Designing a minibinder against an XRE family transcriptional regulator from Chitinophagaceae

Target sequence: MENSRYPNKLKLFRTCFGYSQKKVVTMLGLTDTSILSRWEHGLTTPRLDHVFLLARMYHSTPHELFDCLWEAAGNEHSLSGQFDHSNSQQSFSP

Starting binder sequence: SNSKAEERESVLEDLIEIRKLIHKLKGPDAAELEKVIDELLMRAIQAESVKELKELHKEVSKFKDELMKKLQ

Modelled complex:
Amino acid sequence: MENSRYPNKLKLFRTCFGYSQKKVVTMLGLTDTSILSRWEHGLTTPRLDHVFLLARMYHSTPHELFDCLWEAAGNEHSLSGQFDHSNSQQSFSP
Amino acid sequence: SNSKAEERESVLEDLIEIRKLIHKLKGPDAAELEKVIDELLMRAIQAESVKELKELHKEVSKFKDELMKKLQ
């Protein structure tokens, strides 16, 4: 079993507020705590609308709750500076 | 020094432990202590700098130490 494919701080923030998984699921309008458990363990990711709701509940932001994913996207962007022009000129914009 | 995110995580982890300590104490002030924790939590989440988080961490650590003395 993968321990965490999508690392995040959802459990950290929930426990800081003293919320149970059931309370958070109810606040999201869901019924099954197993989906939140899978998100917290990084097995799946929430839909974007649930990410925004979680961020509002925890008085945080999506990029803080999913900081590893946010930073990973920035690293891929910084690797674009290593692009060799021999690949294609059609990817140029102005 | 630590990044802002790492310092915030450290403060949040201490606040989790403080809630656990409050639940172990049979003191009449549990509701008042919960209000203090909620204030510290909001300050930790809203802090915008490593310096701010380090100062808050000192305050949180002092509070945790005082609670641990009550358990001894």

The structures and binding effects described here may be plausible, but all were computed and none was measured.

Trial 1. For I45L, in the binder's second helix, the predicted verdict on binding was favorable. Ile45 had rested against target Phe13, Phe17 and His59, and Leu45 kept the same partners, so the contacts alone did not explain the gain. Leucine branches farther from the backbone and may have fitted this aromatic patch more comfortably. The variant became the working design.

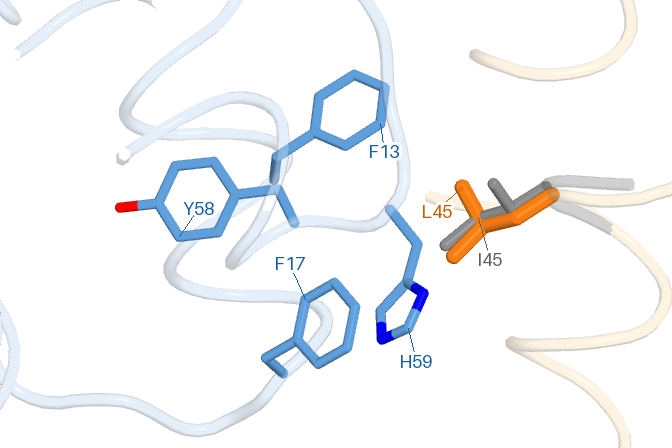
I45L beside target Phe13, Phe17, Tyr58 and His59, with the old side chain gray, the new one orange and the target's residues blue. Here and below, any dashes link polar atoms that lie close in one sampled model; the text goes by what most predictions agree on, which may be fewer bonds.

Trial 2. Once N2M, L12P and L41M were introduced, the modelled interaction weakened sharply, and the binder could no longer be placed reliably. In the working design, binder Asn2 hydrogen-bonded to target Glu71, binder Leu12 lay against target Leu12, Phe13 and Cys16, and binder Leu41 covered target Cys16 and Phe17. Proline disrupts helices, making L12P a natural suspect, though its effect was not isolated.

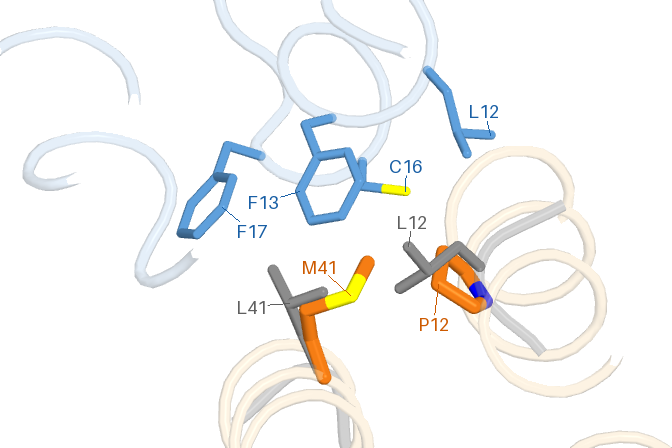
L12P and L41M overlaid on the earlier pose, with target Leu12, Phe13, Cys16 and Phe17.

Trial 3. The predicted affinity of the N2E, E6R and L41F variant came out far behind the working design, with no dependable binding arrangement. Binder Glu6 had made no lasting contact. Glutamate at position 2 might have repelled target Glu71, and phenylalanine at 41 might have crowded target Cys16 and Phe17.

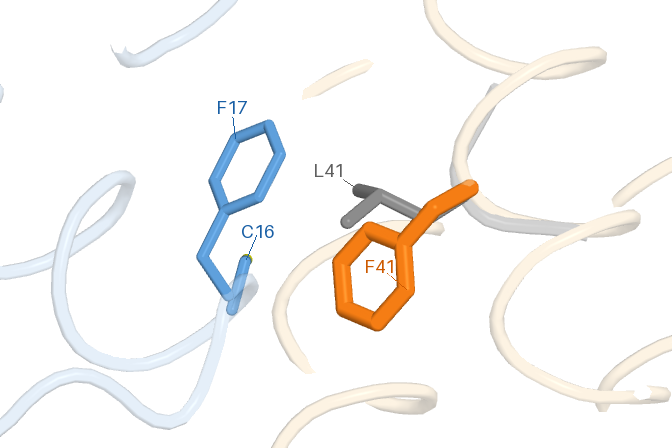
L41F overlaid on the earlier pose, with target Cys16 and Phe17.

Trial 4. With S3T, A5S and E34D introduced, predicted affinity fell. Binder Ala5 had only grazed target Lys9 and Glu64, whereas Ser5 hydrogen-bonded to both. Positions 3 and 34 had no persistent contact before or after, so the contacts did not account for the loss. Threonine and aspartate generally suit helices poorly, which may have contributed.

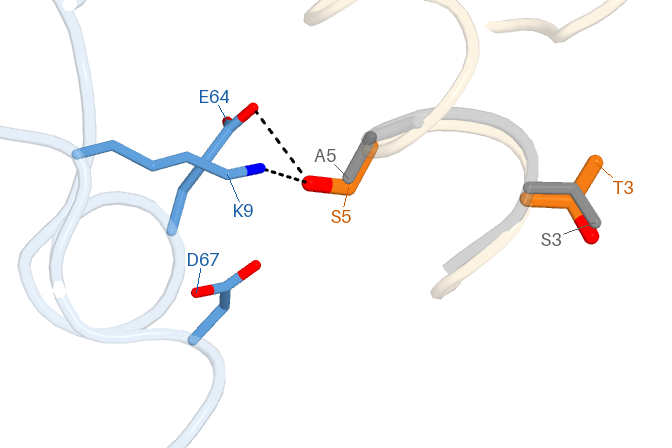
A5S and S3T, with target Lys9, Glu64 and Asp67.

Trial 5. Computed binding after L12I, R19S and M42L was far worse than that of the working design, and the docking geometry became uncertain. Binder Leu12 had occupied the patch around target Phe13, and binder Met42 had touched target His59. Binder Arg19 had hydrogen-bonded to the backbone of target Cys16 while lying along Cys16, Phe17 and Gly18. Serine was probably too short to do likewise, but any of the mutations could have been responsible.

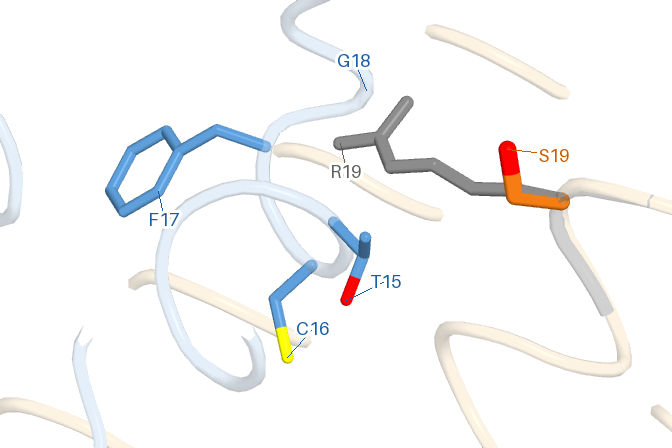
R19S overlaid on the earlier pose, with target Thr15, Cys16, Phe17 and Gly18.

Trial 6. Looking at A5S alone, the predicted verdict was neutral, and the working design stayed unchanged. The serine again replaced glancing contacts with hydrogen bonds to target Lys9 and Glu64. Such bonds may gain little when water can satisfy the same groups. This result suggested that the loss in trial 4 involved S3T or E34D.

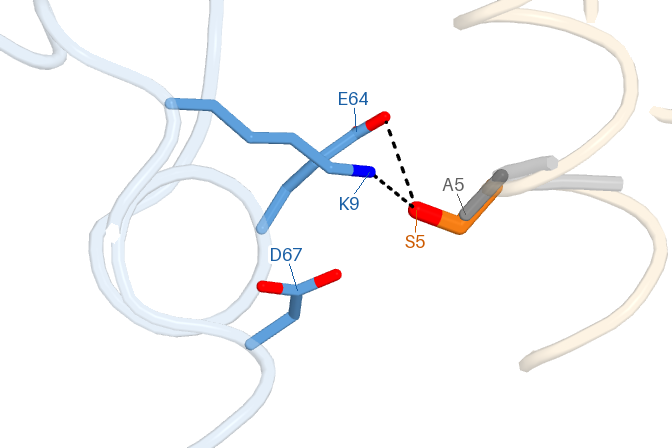
A5S, with target Lys9, Glu64 and Asp67.

Trial 7. Once A5P, E6D and L12K were introduced, the predicted interaction weakened greatly, leaving no trustworthy model of the complex. Binder positions 5 and 6 had made little or no contact, although proline could have disturbed the first helix. Lysine at 12 would have brought a charge onto the largely nonpolar surface of target Leu12, Phe13 and Cys16, a plausible but unproven cause.

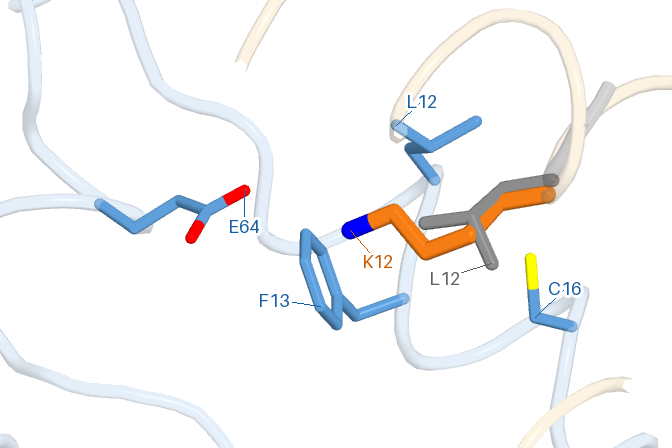
L12K overlaid on the earlier pose, with target Leu12, Phe13, Cys16 and Glu64.

Trial 8. The R19M variant came out far behind the working design in predicted affinity, and its position on the target was unresolved. Methionine is long like arginine but lacks the group that donated a hydrogen bond to the backbone of target Cys16. This single mutation suggested that, in this version of the binder, the bond helped to hold the first helix in place.

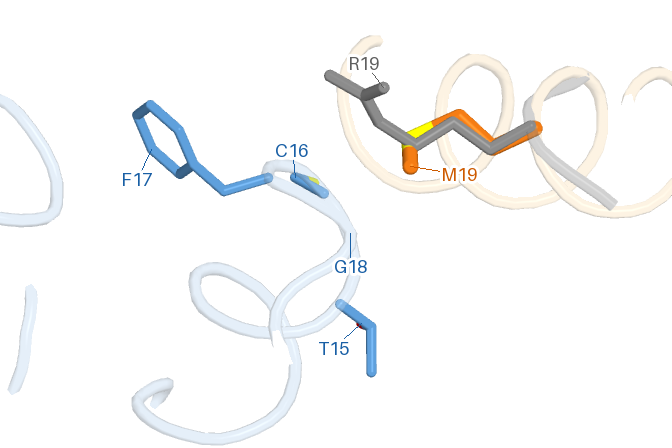
R19M overlaid on the earlier pose, with target Thr15, Cys16, Phe17 and Gly18.

Trial 9. With A5S, I16A and K20Q introduced, predicted affinity rose, and all were carried into the new working design. Binder Ser5 hydrogen-bonded to target Lys9. Binder Ile16 had touched target Leu12, Thr15 and Cys16, whereas Ala16 met only Thr15, which Gln20 also brushed. Binder Glu9 shifted its packing from target Leu12 to Lys9, and binder Glu13 came against target Leu12. A smaller residue at 16 may have let the helix settle differently, but neither I16A nor K20Q was tested alone.

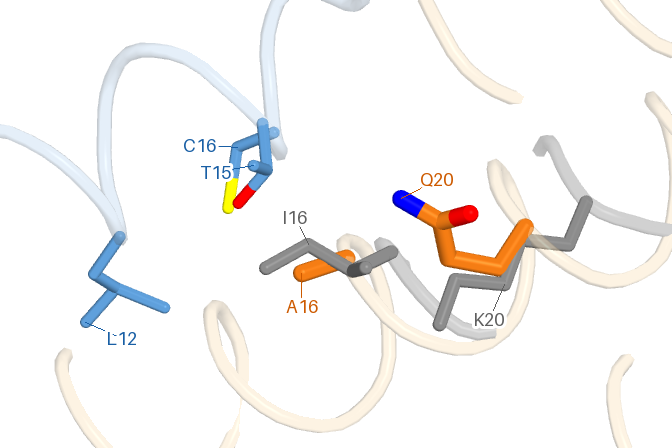
I16A and K20Q, with target Leu12, Thr15 and Cys16.

Trial 10. Modelled binding after E9T was on par with the working design, so the mutation was not kept. Binder Glu9 had formed a salt bridge with target Lys9 but also sat near the like charge of target Asp67. Thr9 still lay against Lys9 and hydrogen-bonded to it, while binder Ser5 lost its bond to that lysine. Reduced repulsion may have offset the lost attractions.

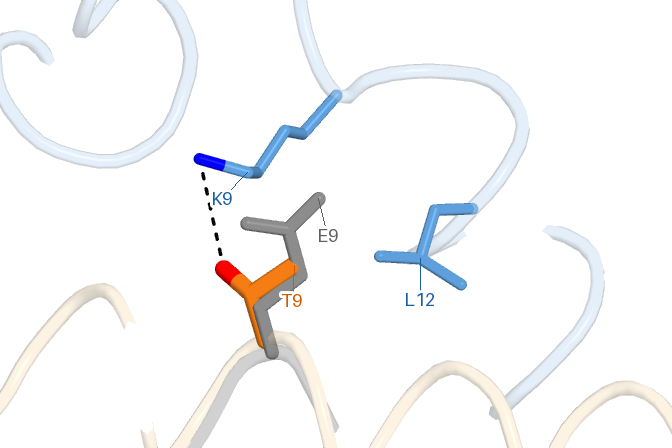
E9T, with target Lys9 and Leu12.

Trial 11. For L45R, the computed verdict was strongly unfavorable, and no convincing bound arrangement emerged. Binder Leu45 had nestled against target Phe13, Phe17 and His59. Arginine can pair with aromatic rings, but here its length and charge apparently did not suit a site where leucine and isoleucine had both fitted.

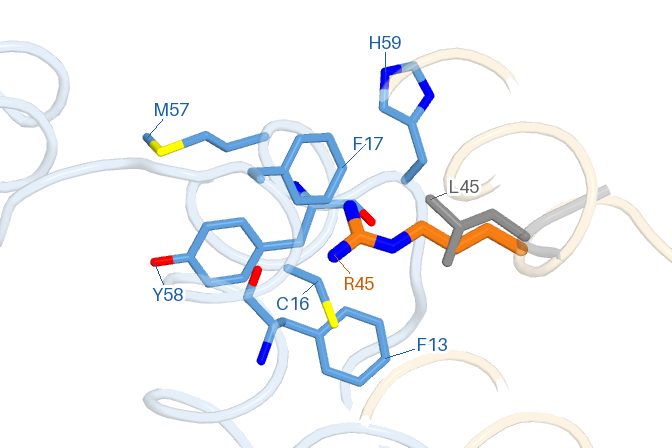
L45R overlaid on the earlier pose, with target Phe13, Cys16, Phe17, Met57, Tyr58 and His59.

Trial 12. Once E9T, R19M and A44V were introduced, the predicted interaction persisted essentially unaltered, and the working design was retained. Binder Thr9 behaved as in trial 10, and Val44 made no stable contact. Binder Met19 lost the backbone hydrogen bond and touched only target Gly18, while binder Gln20 packed against target Thr15. The contrast with trial 8 showed that the need for Arg19 depended on context. Either the accompanying mutations or those from trial 9 may have compensated.

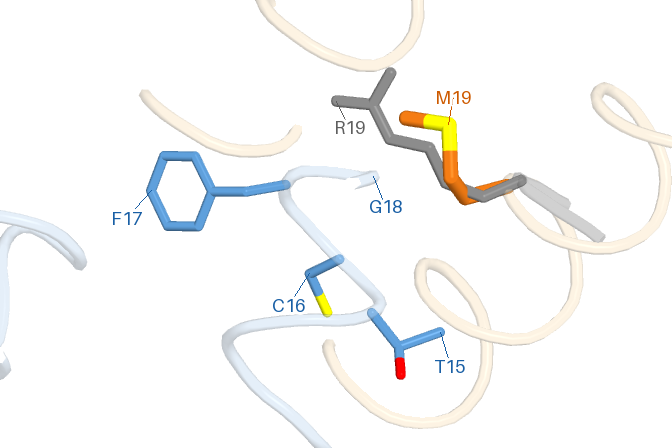
R19M, with target Thr15, Cys16, Phe17 and Gly18.

Trial 13. The expected affinity of the E9K, L12S and L45V variant came out far behind the working design, with no reliable placement. Lysine at binder position 9 would have faced target Lys9, turning attraction into repulsion. Serine at 12 and valine at 45 would have withdrawn nonpolar bulk from around target Phe13. These effects could not be separated.

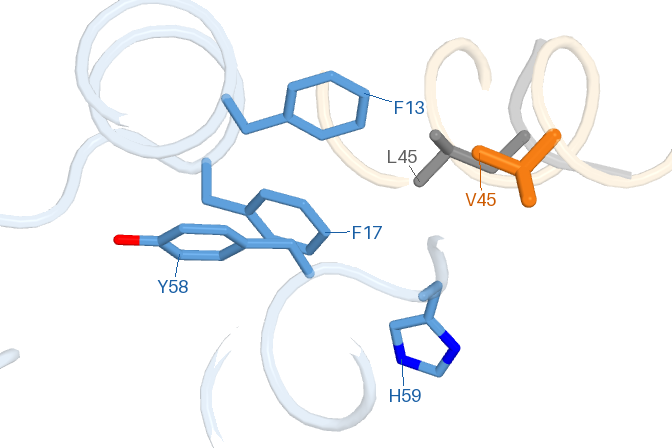
L45V overlaid on the earlier pose, with target Phe13, Phe17, Tyr58 and His59.

Trial 14. With H23Q, A30Q and F63L introduced, predicted affinity held steady, and the mutations were not adopted. They fell in the binder's first, second and third helices, respectively. None of these positions engaged the target consistently before or after, which probably explained the tolerance.

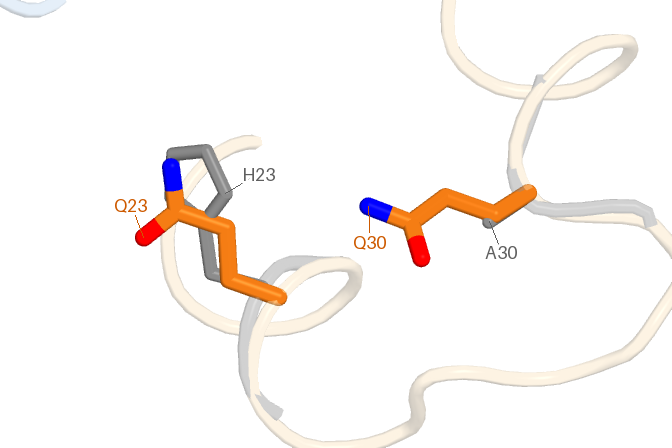
H23Q and A30Q, with no target residue close enough to be drawn.

Trial 15. Predicted binding after A16E was worse than that of the working design. Binder Glu16 kept alanine's contact with target Thr15 and added a hydrogen bond to it. The cost of fitting a larger, charged group beside the nonpolar patch may have outweighed that bond. An added contact did not guarantee a better design.

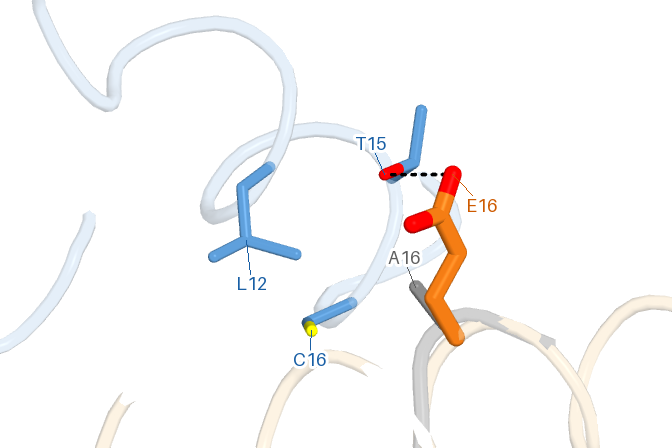
A16E, with target Leu12, Thr15 and Cys16.

Trial 16. Looking at L12G, A16D and L45I, the predicted verdict was heavily unfavorable, and the model gave no secure binding position. Glycine removed the side chain that had covered target Leu12, Phe13 and Cys16, and aspartate brought a charge toward target Thr15. Isoleucine at 45 reversed the gain of trial 1, but the starting binder had accommodated it, so the other mutations seemed likelier causes.

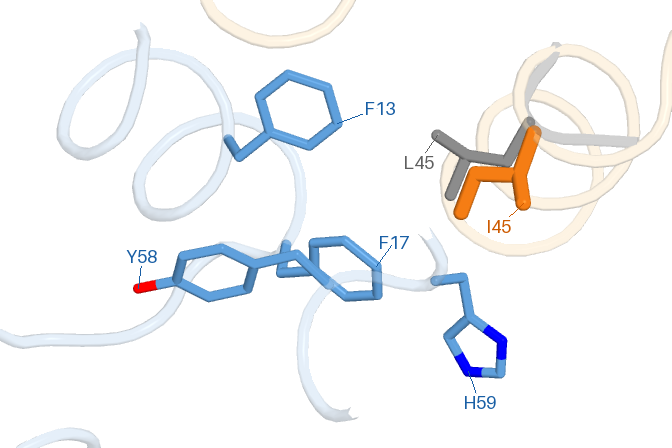
L45I overlaid on the earlier pose, with target Phe13, Phe17, Tyr58 and His59.

The best design overall came from trial 9 and carried A5S, I16A, K20Q and I45L. Its interface was modelled with confidence, and its predicted binding was far better than that of the starting binder.

Final binder sequence: SNSKSEERESVLEDLAEIRQLIHKLKGPDAAELEKVIDELLMRALQAESVKELKELHKEVSKFKDELMKKLQ

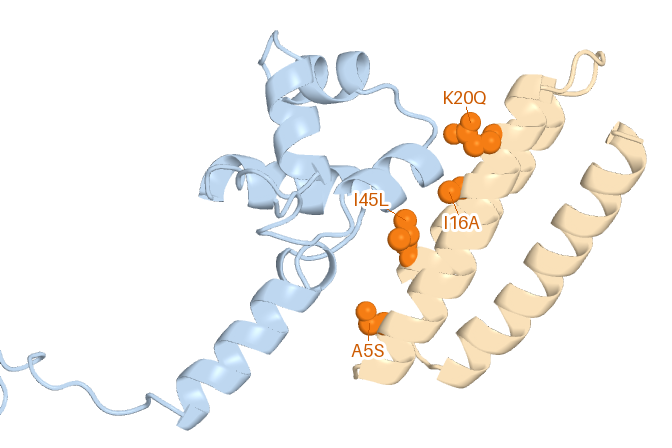
The final complex, with the target pale blue, the binder pale orange and the side chains that differ from the start as orange spheres.

For this target, the predictions favored nonpolar coverage of its Leu12, Phe13, Cys16, Phe17 and His59, supplied by binder leucines at 12, 41 and 45 and methionine at 42. Leucine outperformed isoleucine at 45. Every variant altering 12, 41 or 42 fared much worse, although each carried other mutations too. Opposite target Thr15, a small alanine at 16 was favored, in the company of Ser5 and Gln20.

Around this core, the predictions supported binder Arg19 reaching the backbone of target Cys16, though methionine served in one context. Binder Arg8 paired with target Glu64, an interaction never tested by mutation, and either glutamate or threonine at 9 suited target Lys9. The clearest things to avoid were arginine at 45 and glutamate at 16. Mutations made in combination also argued against proline in the first helix and against shrinking or charging binder Leu12.